The target is L-rhamnose mutarotase: MIRKAFVMQVNPDAHEEYQRRHNHIWPELEAVLKAHGAHHYAIYLDKERHLLFATVEIESEARWEAVASTEVCQRWWKYMREVMPSNPDNSPLSAELKEVFYLA

The starting antibody Fv, its heavy (HC) and light (LC) chains each numbered sequentially: VH: EVKLVESGGGLVKPGGSLKLSCAASGFTISSYYMSWVRQTPEKRLEWVVSIFKNGVIAYLDSVKGRFTVSRDNARNILYLQMTSLRSEDTAMYFCARESKLKYITYYYMDVWGAGTSVTVSS VL: DVLMTQTPLSLPVSLGDQASISCRSSQTIVEFLGYYPFDWFLQKPGQSPKLLIYKGSSRFSGVPDRFSGSGSGTDFTLKISRVEAEDLGVYYCFQGYYIPRTFGGGTKLEIK

Modelled complex:
Amino acid sequence: MIRKAFVMQVNPDAHEEYQRRHNHIWPELEAVLKAHGAHHYAIYLDKERHLLFATVEIESEARWEAVASTEVCQRWWKYMREVMPSNPDNSPLSAELKEVFYLA
Amino acid sequence: EVKLVESGGGLVKPGGSLKLSCAASGFTISSYYMSWVRQTPEKRLEWVVSIFKNGVIAYLDSVKGRFTVSRDNARNILYLQMTSLRSEDTAMYFCARESKLKYITYYYMDVWGAGTSVTVSS
Amino acid sequence: DVLMTQTPLSLPVSLGDQASISCRSSQTIVEFLGYYPFDWFLQKPGQSPKLLIYKGSSRFSGVPDRFSGSGSGTDFTLKISRVEAEDLGVYYCFQGYYIPRTFGGGTKLEIK
Repeated sequence: MIRKAFVMQVNPDAHEEYQRRHNHIWPELEAVLKAHGAHHYAIYLDKERHLLFATVEIESEARWEAVASTEVCQRWWKYMREVMPSNPDNSPLSAELKEVFYLA
Repeated sequence: EVKLVESGGGLVKPGGSLKLSCAASGFTISSYYMSWVRQTPEKRLEWVVSIFKNGVIAYLDSVKGRFTVSRDNARNILYLQMTSLRSEDTAMYFCARESKLKYITYYYMDVWGAGTSVTVSS
Repeated sequence: DVLMTQTPLSLPVSLGDQASISCRSSQTIVEFLGYYPFDWFLQKPGQSPKLLIYKGSSRFSGVPDRFSGSGSGTDFTLKISRVEAEDLGVYYCFQGYYIPRTFGGGTKLEIK
């Protein structure tokens, strides 16, 4: 298992909507994430700074990267663009974080 | 060693078609975002289309439905098929590669070709 | 569409002068972790555009330190501390965040 962590942003006026959309995550998206080997995917909100901190465990880098090419992920990103800063391909603006400590 | 070479420009009448090519060397085009940018006779730069790594394509509205971007990964060539050409499509057409920062999903046009000229005139 | 308004359109200088070029966007350029999706390009005579400044204020590889970018929100500035002959050409600002992605109208840096 490879552990990944990254930071994204949410629009200041969209905190509740961001959470609501994830509470009703599309079943197709959940299935694609699991089929591509994603586990323990969690997203935390810093309300004051409008930052989203995500952690996920993945089975391989290649399968994780392939999620971006799936039709359902592209639809999800286009949908989520309304509530968060995103690239021109609708993927979230994001920054990868370095793991500095892990306790199993 | 990274290089982009455009070709296929020319003089064409309104309503006509052209297919531009952008031959890439020193990198694999399927691994990068690729864009077409045009420069009008008035020297204005205008973004035309981007094809992204995940297969998403975004077009300038005025060319949507008339222009089609595509890639031939085996030959490492980016294409721009232009149809229903108008006089306002007259420009120098540049191909550009977009790189990403290592840890941040920020994209920037780091390599440009020399361009190929398209003139749409009666 | 996001309009990118550059001023001045023409900037005549003597070699060694300081130069300052402004670019204003019609919509806020969204910051991400201190970076702006806002770039500057230089097009020298007879050449294609080349990346000069990206992320709002960072010099691209090989760009001399006499070039600096600054700004936030809707207002961005490119400065050249001492203009050299190789700096002559047309400068374009660019926003890559909003679709369509848009360039400014250009600023021609030329000798008086």

Every structure and binding outcome here comes from computation rather than experiment.

The first variant puts glycine in place of HC Tyr107, which rests against target Asn87, and methionine in place of LC Glu31, whose backbone hydrogen-bonds to target Gln9. As a result, predicted affinity is lost relative to the reference, meaning the best design so far, here the starting one. LC Met31 keeps the backbone bond, but HC Gly107 makes no lasting contact and HC Ile104 leaves target Ala95. Removing the ring is the likelier cause. Substitutions carry forward only when a variant beats the reference, so both are dropped.

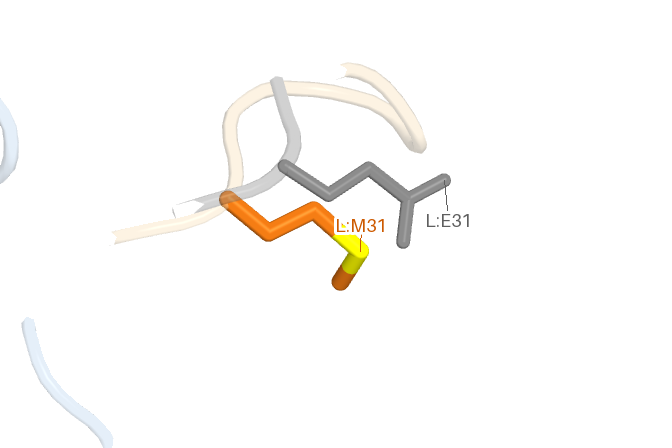
Methionine (orange) in place of LC Glu31 (gray), with no target residue, blue in other close-ups, near enough to draw. Only one of the repeated predictions is pictured each time, with dashes for its possible hydrogen bonds; only those that persist from model to model count as bonds in the text.

Next come serine in place of HC Asn54 and methionine in place of HC Tyr107, the neighbor of target Asn87. HC Asn54 touches target Ala68 and Asp89 and hydrogen-bonds to Asp89 and, through its backbone, Gln74. The variant shows poorer predicted binding. Serine keeps both bonds but no longer lies against Asp89, while methionine reaches target Asn87 and Pro88. The shorter serine or the missing aromatic ring could be responsible.

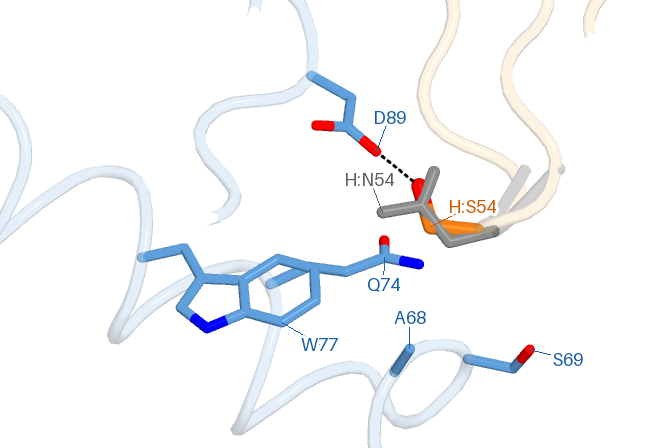
Serine in place of HC Asn54, with target Ala68, Gln74 and Asp89.

Glutamine in place of HC Thr105 is paired with tryptophan in place of HC Tyr107. Both original residues meet target Asn87, and the threonine hydrogen-bonds to it and to the backbone of target Pro92 and Ser94. Carrying these substitutions, the binder is predicted to be far weaker than the reference. Of those bonds, glutamine retains only the backbone pairing with Ser94, and tryptophan merely grazes Asn87. A short hydroxyl side chain probably fits this target loop in a way a long amide cannot.

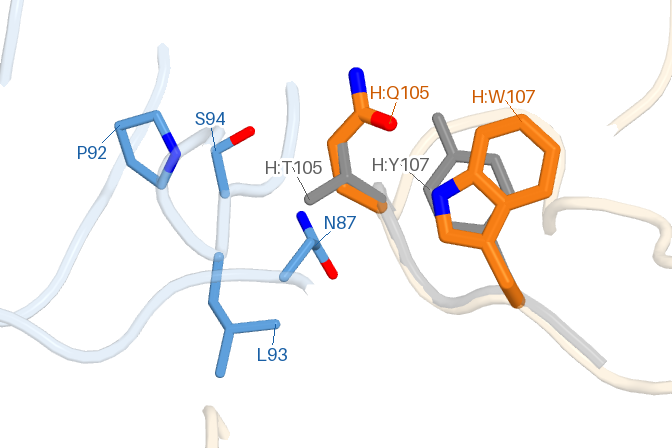
Glutamine in place of HC Thr105 and tryptophan in place of HC Tyr107, with target Asn87, Pro92 and Ser94.

Histidine goes in place of both HC Thr105, with its bonds to that loop, and LC Leu33, whose backbone bonds to target Gln9. As a result, much of the modelled affinity is lost. HC His105 keeps its backbone bonds but none of those the hydroxyl made. LC His33 trades Gln9 for contact with target Ala95, and HC Asn54 loses its bond to target Asp89. The missing hydroxyl is again a plausible cause, though it is not isolated.

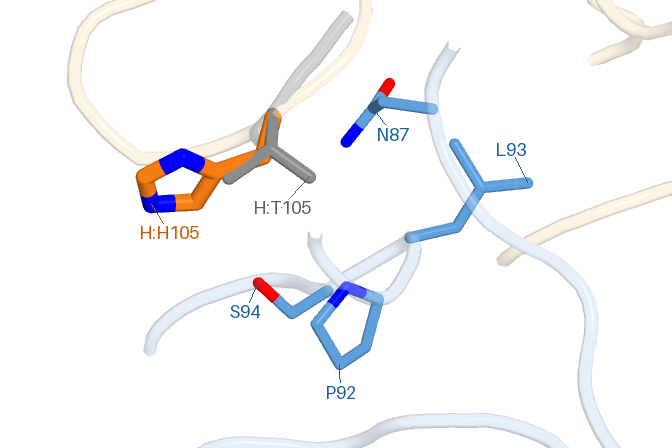
Histidine in place of HC Thr105, with target Asn87, Pro92 and Ser94.

Another variant has asparagine in place of HC Phe52 and threonine in place of LC Phe32. The HC ring covers target Pro88 and Asp89, while the LC ring nestles among target Met8, Gln9, Leu93, Ser94 and Ala95. This variant shows much poorer computed binding. No reliable arrangement of the complex emerges, so there are no new contacts to read. Small polar side chains presumably cannot replace the nonpolar surface that the rings bury.

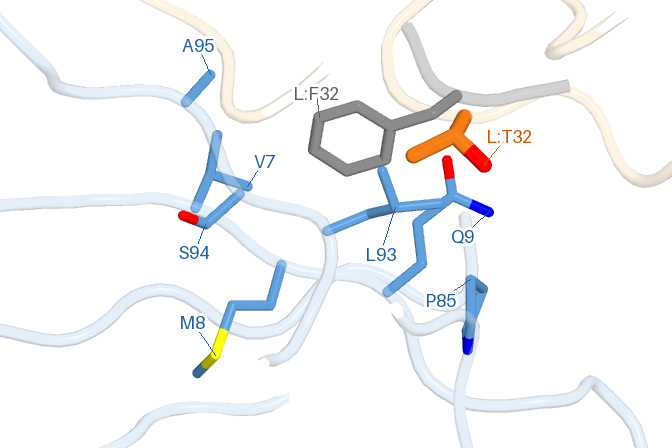
Threonine in place of LC Phe32, with target Met8, Gln9 and Leu93.

Serine in place of HC Thr105, the partner of target Asn87, Pro92 and Ser94, comes with tyrosine in place of LC Leu33, the partner of target Gln9. Carrying both, the binder is expected to bind about as well as the reference, which stays. Serine still bonds to Asn87 and Ser94, though not Pro92. Tyrosine lies against target Val7 and Ala95, while both LC backbone bonds to Gln9 disappear. Keeping a small hydroxyl side chain seems to preserve most of what threonine provides.

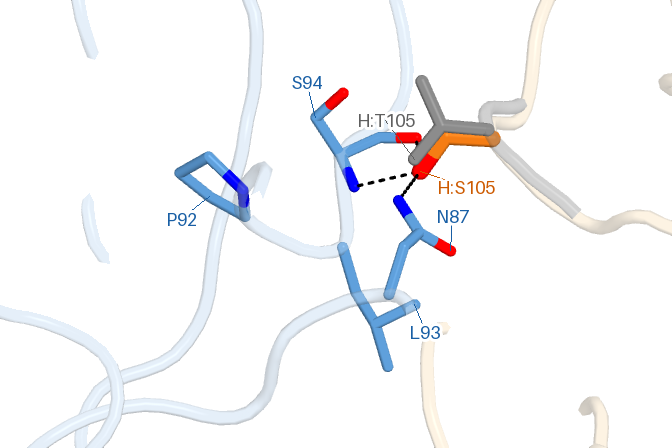
Serine in place of HC Thr105, with target Asn87, Pro92 and Ser94.

Tryptophan goes in place of HC Tyr103, which leans on target Glu96 and pairs with its backbone, and arginine in place of LC Gly96, which just brushes target Pro88. As a result, predicted affinity falls. Tryptophan keeps only the backbone pairing, and arginine gains no real contact. LC Leu33 loses target Gln9 and LC Tyr97 loses target Leu93, although LC Ile99 settles against Pro88. The added bulk may displace neighboring residues.

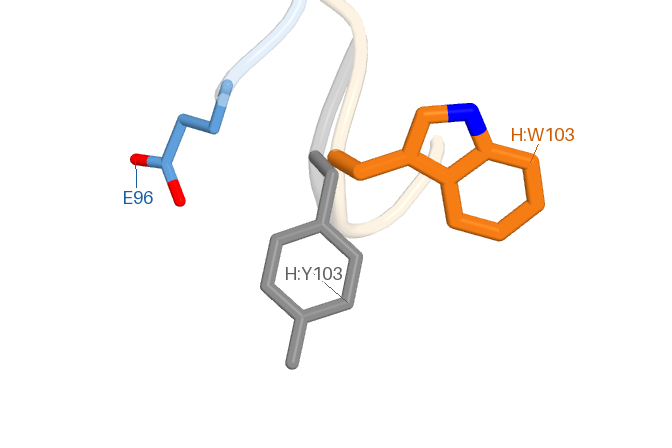
Tryptophan in place of HC Tyr103, with target Glu96.

The next pair is tyrosine in place of HC Phe52, over target Pro88 and Asp89, and threonine in place of HC Val56, against target Gln74 and Asp89. The variant shows poorer modelled binding. Tyrosine keeps the ring's contacts, but threonine lets go of Gln74, and HC Asn54 loses both target Ala68 and its bond to Asp89. Each substitution adds a hydroxyl, which may disturb how this binder loop sits around Asp89.

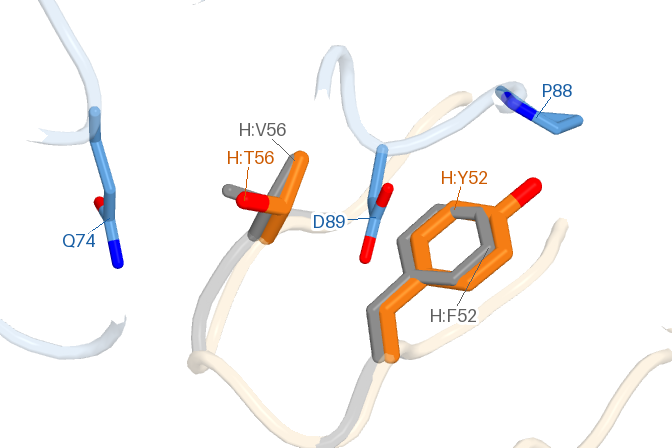
Tyrosine in place of HC Phe52 and threonine in place of HC Val56, with target Gln74, Pro88 and Asp89.

Proline in place of LC Val30, which touches target Pro85, accompanies asparagine in place of LC Gly96, at the edge of target Pro88. With these, the binder is predicted to be weaker than the reference. Proline makes no consistent contact, asparagine only skims Pro88, and LC Tyr97 leaves target Leu93. The lost nonpolar contacts apparently outweigh an extra bond from HC Thr105 to target Ser94 and closer contact between LC Ile99 and Pro88.

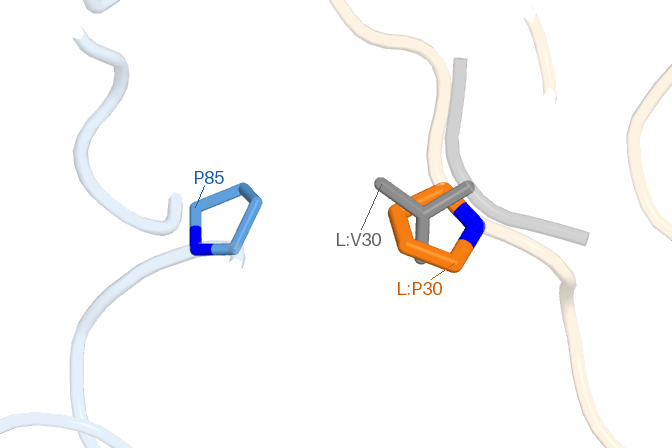
Proline in place of LC Val30, with target Pro85.

Isoleucine now stands in place of the loop-bonding HC Thr105, and glutamine in place of LC Tyr97, which touches target Pro85 and Leu93 and bonds through its backbone to target Arg81. As a result, computed affinity drops sharply. The binder cannot be placed on the target with confidence. Isoleucine is branched like threonine but lacks the hydroxyl, which fits the earlier pattern, though losing the tyrosine ring may matter too.

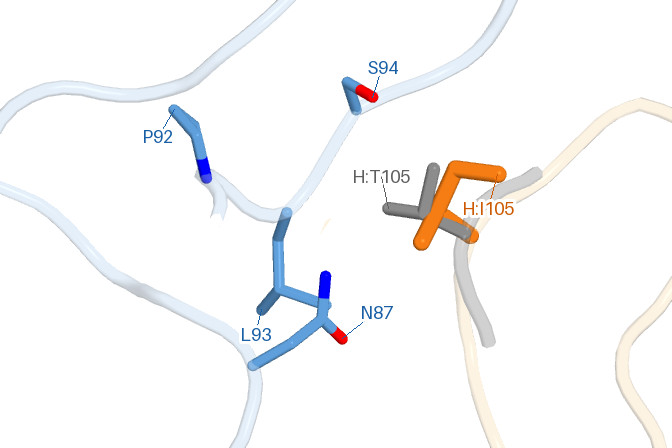
Isoleucine in place of HC Thr105, with target Asn87, Pro92 and Ser94.

Serine in place of HC Tyr107, against target Asn87, is combined with valine in place of LC Leu33, bonded to target Gln9. This variant shows poorer predicted binding. Serine holds no steady contact, and valine loses the bond and only grazes target Val7 and Ala95. HC Ile104 leaves Ala95, as it does with glycine at HC 107, suggesting that the tyrosine helps support its own loop.

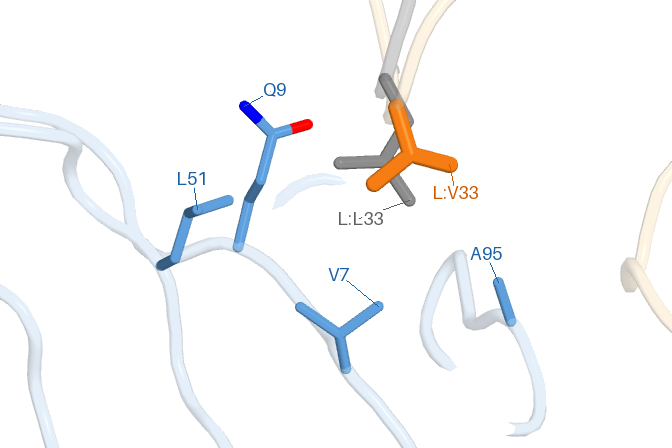
Valine in place of LC Leu33, with target Val7, Gln9 and Ala95.

Leucine goes in place of LC Ile29, which has no regular target contact, and valine in place of LC Ile99, which lightly touches target Pro88. Carrying these, the binder is predicted to be stronger, and it becomes the reference. Valine sits against Pro88, while leucine stays off the target. The smaller valine may fit the proline ring more neatly, but backbone bonds to target Asn87 and Gln9 and a contact with target Leu93 are lost, so the contacts explain the gain only in part.

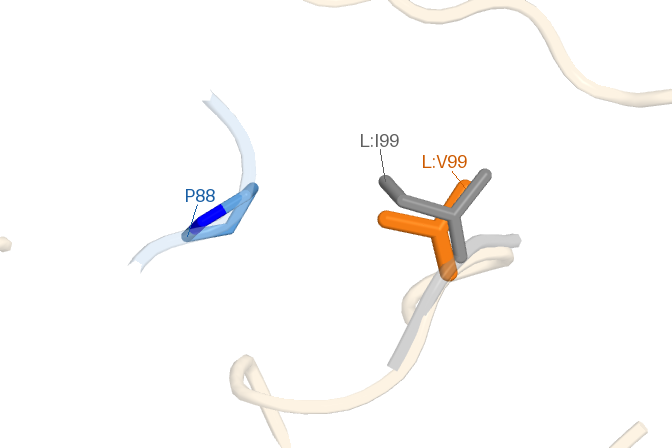
Valine in place of LC Ile99, with target Pro88.

On this background come lysine in place of HC Tyr103, beside target Glu96, and tyrosine in place of LC Phe32, among target Met8, Gln9, Leu93, Ser94 and Ala95. As a result, a great deal of expected affinity is lost. Lysine preserves the Glu96 contacts, whereas tyrosine retains only Gln9 and Leu93. That points toward LC 32, where the site may have no room for an added hydroxyl.

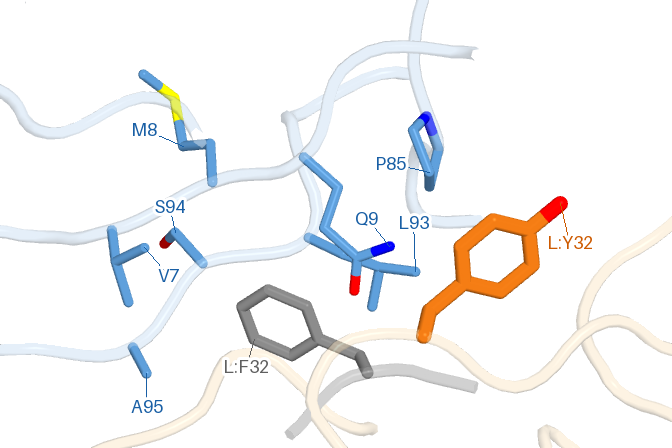
Tyrosine in place of LC Phe32, with target Met8, Gln9, Leu93, Ser94 and Ala95.

Aspartate in place of HC Leu101, which has no stable target contact, is tried with serine in place of LC Gly96, on the fringe of target Pro88. The variant shows better computed binding, and both substitutions join the reference. Neither new residue gains a contact. Instead, HC Thr105 regains its backbone bond to target Asn87 and adds a bond to target Ser94, and HC Tyr106 meets target Leu93, while HC Tyr103 and Ile104 release target Glu96 and Ala95. The benefit is probably indirect, through a reseating of this HC loop.

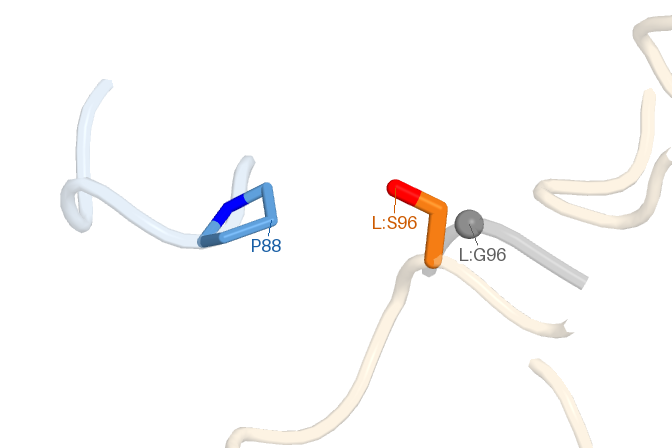
Serine in place of LC Gly96, with target Pro88.

Histidine goes in place of HC Tyr33, which by now only brushes target Asp89, and asparagine in place of LC Ser96, marginally touching target Pro88. Carrying them, the binder is expected to be stronger, and it takes over as the reference. Both contacts remain faint and do not explain the gain. Asparagine at LC 96 also appears in the earlier, unfavorable variant with LC Pro30, so its effect may depend on the accompanying substitutions or be masked by them.

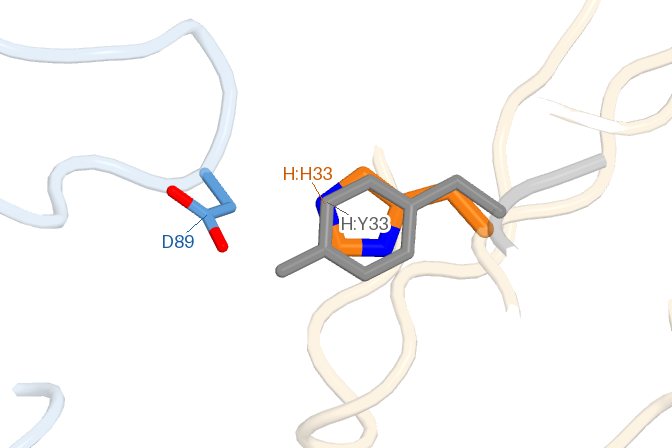
Histidine in place of HC Tyr33, with target Asp89.

Glutamate in place of HC Phe52, on target Pro88 and Asp89, is paired with histidine in place of HC Val56, on target Gln74 and Asp89. As a result, modelled affinity is lost. Glutamate gives up Pro88 and brings its negative charge close to Asp89, while histidine hardly reaches the target. HC Asn54 also loses target Ala68 and both its hydrogen bonds. Repulsion between the carboxylates plausibly pushes this binder loop away.

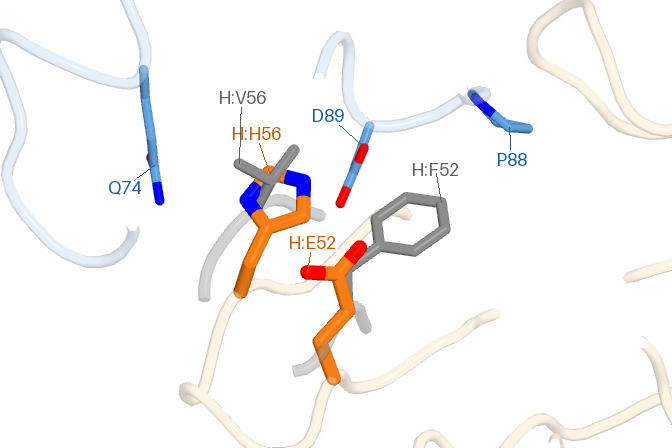
Glutamate in place of HC Phe52 and histidine in place of HC Val56, with target Gln74, Pro88 and Asp89.

Histidine in place of LC Phe32, now against target Met8, Gln9, Leu93 and Ser94, comes with aspartate in place of LC Tyr98, which skims target Arg81. The variant shows far poorer predicted binding. Aspartate forms a salt bridge with Arg81, but histidine touches only target Pro85 and Leu93, and HC Tyr106 loses Leu93. A new charge pair apparently cannot make up for dislodging a well-seated nonpolar ring.

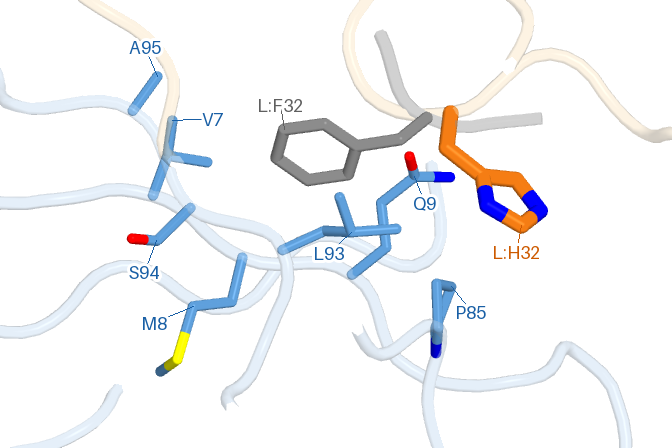
Histidine in place of LC Phe32, with target Met8, Gln9, Pro85 and Leu93.

Glycine goes in place of both HC Asn54, which engages target Ala68, Gln74 and Asp89, and LC Leu33, whose backbone again bonds to target Gln9. Carrying the glycines, the binder is predicted to be weaker than the reference. The backbone bonds to Gln74 and Gln9 survive, but the Ala68 contact and Asp89 bond vanish, and HC Tyr106 leaves target Leu93. Lost side-chain contacts and greater loop flexibility may both contribute.

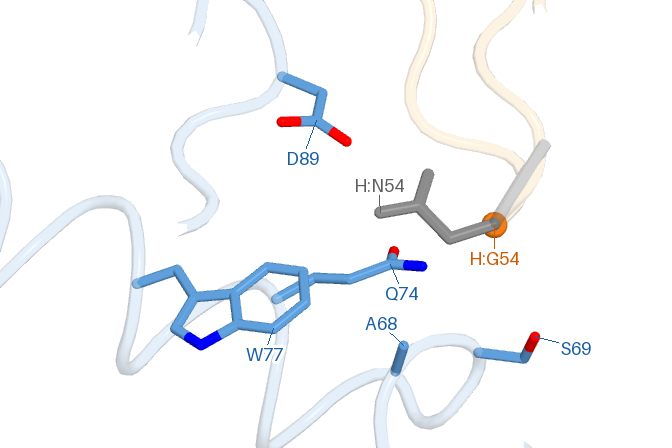
Glycine in place of HC Asn54, with target Ala68, Gln74 and Asp89.

The best design overall carries histidine in place of HC Tyr33, aspartate in place of HC Leu101, leucine in place of LC Ile29, asparagine in place of LC Gly96 and valine in place of LC Ile99. Its interface is modelled with confidence, and it is predicted to bind far better than the start.

Its sequence is: VH: EVKLVESGGGLVKPGGSLKLSCAASGFTISSYHMSWVRQTPEKRLEWVVSIFKNGVIAYLDSVKGRFTVSRDNARNILYLQMTSLRSEDTAMYFCARESKDKYITYYYMDVWGAGTSVTVSS VL: DVLMTQTPLSLPVSLGDQASISCRSSQTLVEFLGYYPFDWFLQKPGQSPKLLIYKGSSRFSGVPDRFSGSGSGTDFTLKISRVEAEDLGVYYCFQNYYVPRTFGGGTKLEIK

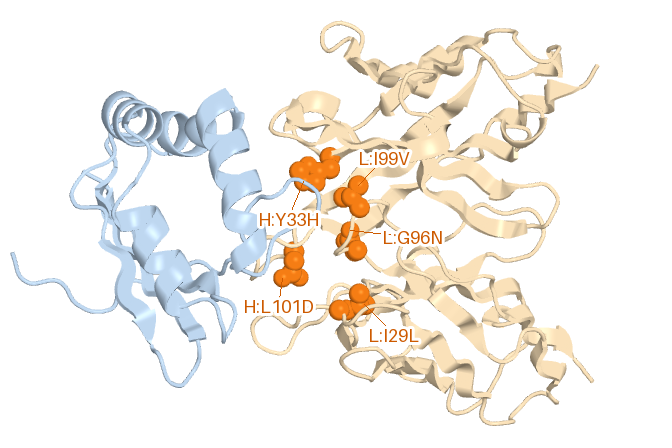
The whole final complex, with the target pale blue, the binder pale orange and side chains that differ from the start as orange spheres.

Against this target, the predictions most clearly favor two anchors. One is a small hydroxyl side chain at HC 105, threonine or possibly serine, hydrogen-bonding into the target loop from Asn87 to Ser94. The other is phenylalanine at LC 32, lying across target Met8, Gln9, Leu93 and Ser94. Every variant with glutamine, histidine or isoleucine at the first, or threonine, histidine or even tyrosine at the second, fares far worse.

Around target Pro88 and Asp89, the predictions favor phenylalanine at HC 52, asparagine at HC 54 and valine at HC 56, which together supply nonpolar cover and a hydrogen bond to the aspartate. They also favor keeping HC Tyr107, along with LC Val30 and Tyr97 against target Pro85. They disfavor a negative charge beside Asp89, trimming contact residues to glycine, and giving up an anchor's fit even when a salt bridge is gained.

The predicted gains come from positions that touch the target faintly or not at all beforehand, such as LC 99, where a small nonpolar side chain then meets target Pro88. Because the substitutions all come in pairs, each preference for a single residue remains an inference, but together they favor preserving the anchors and adjusting the residues around them.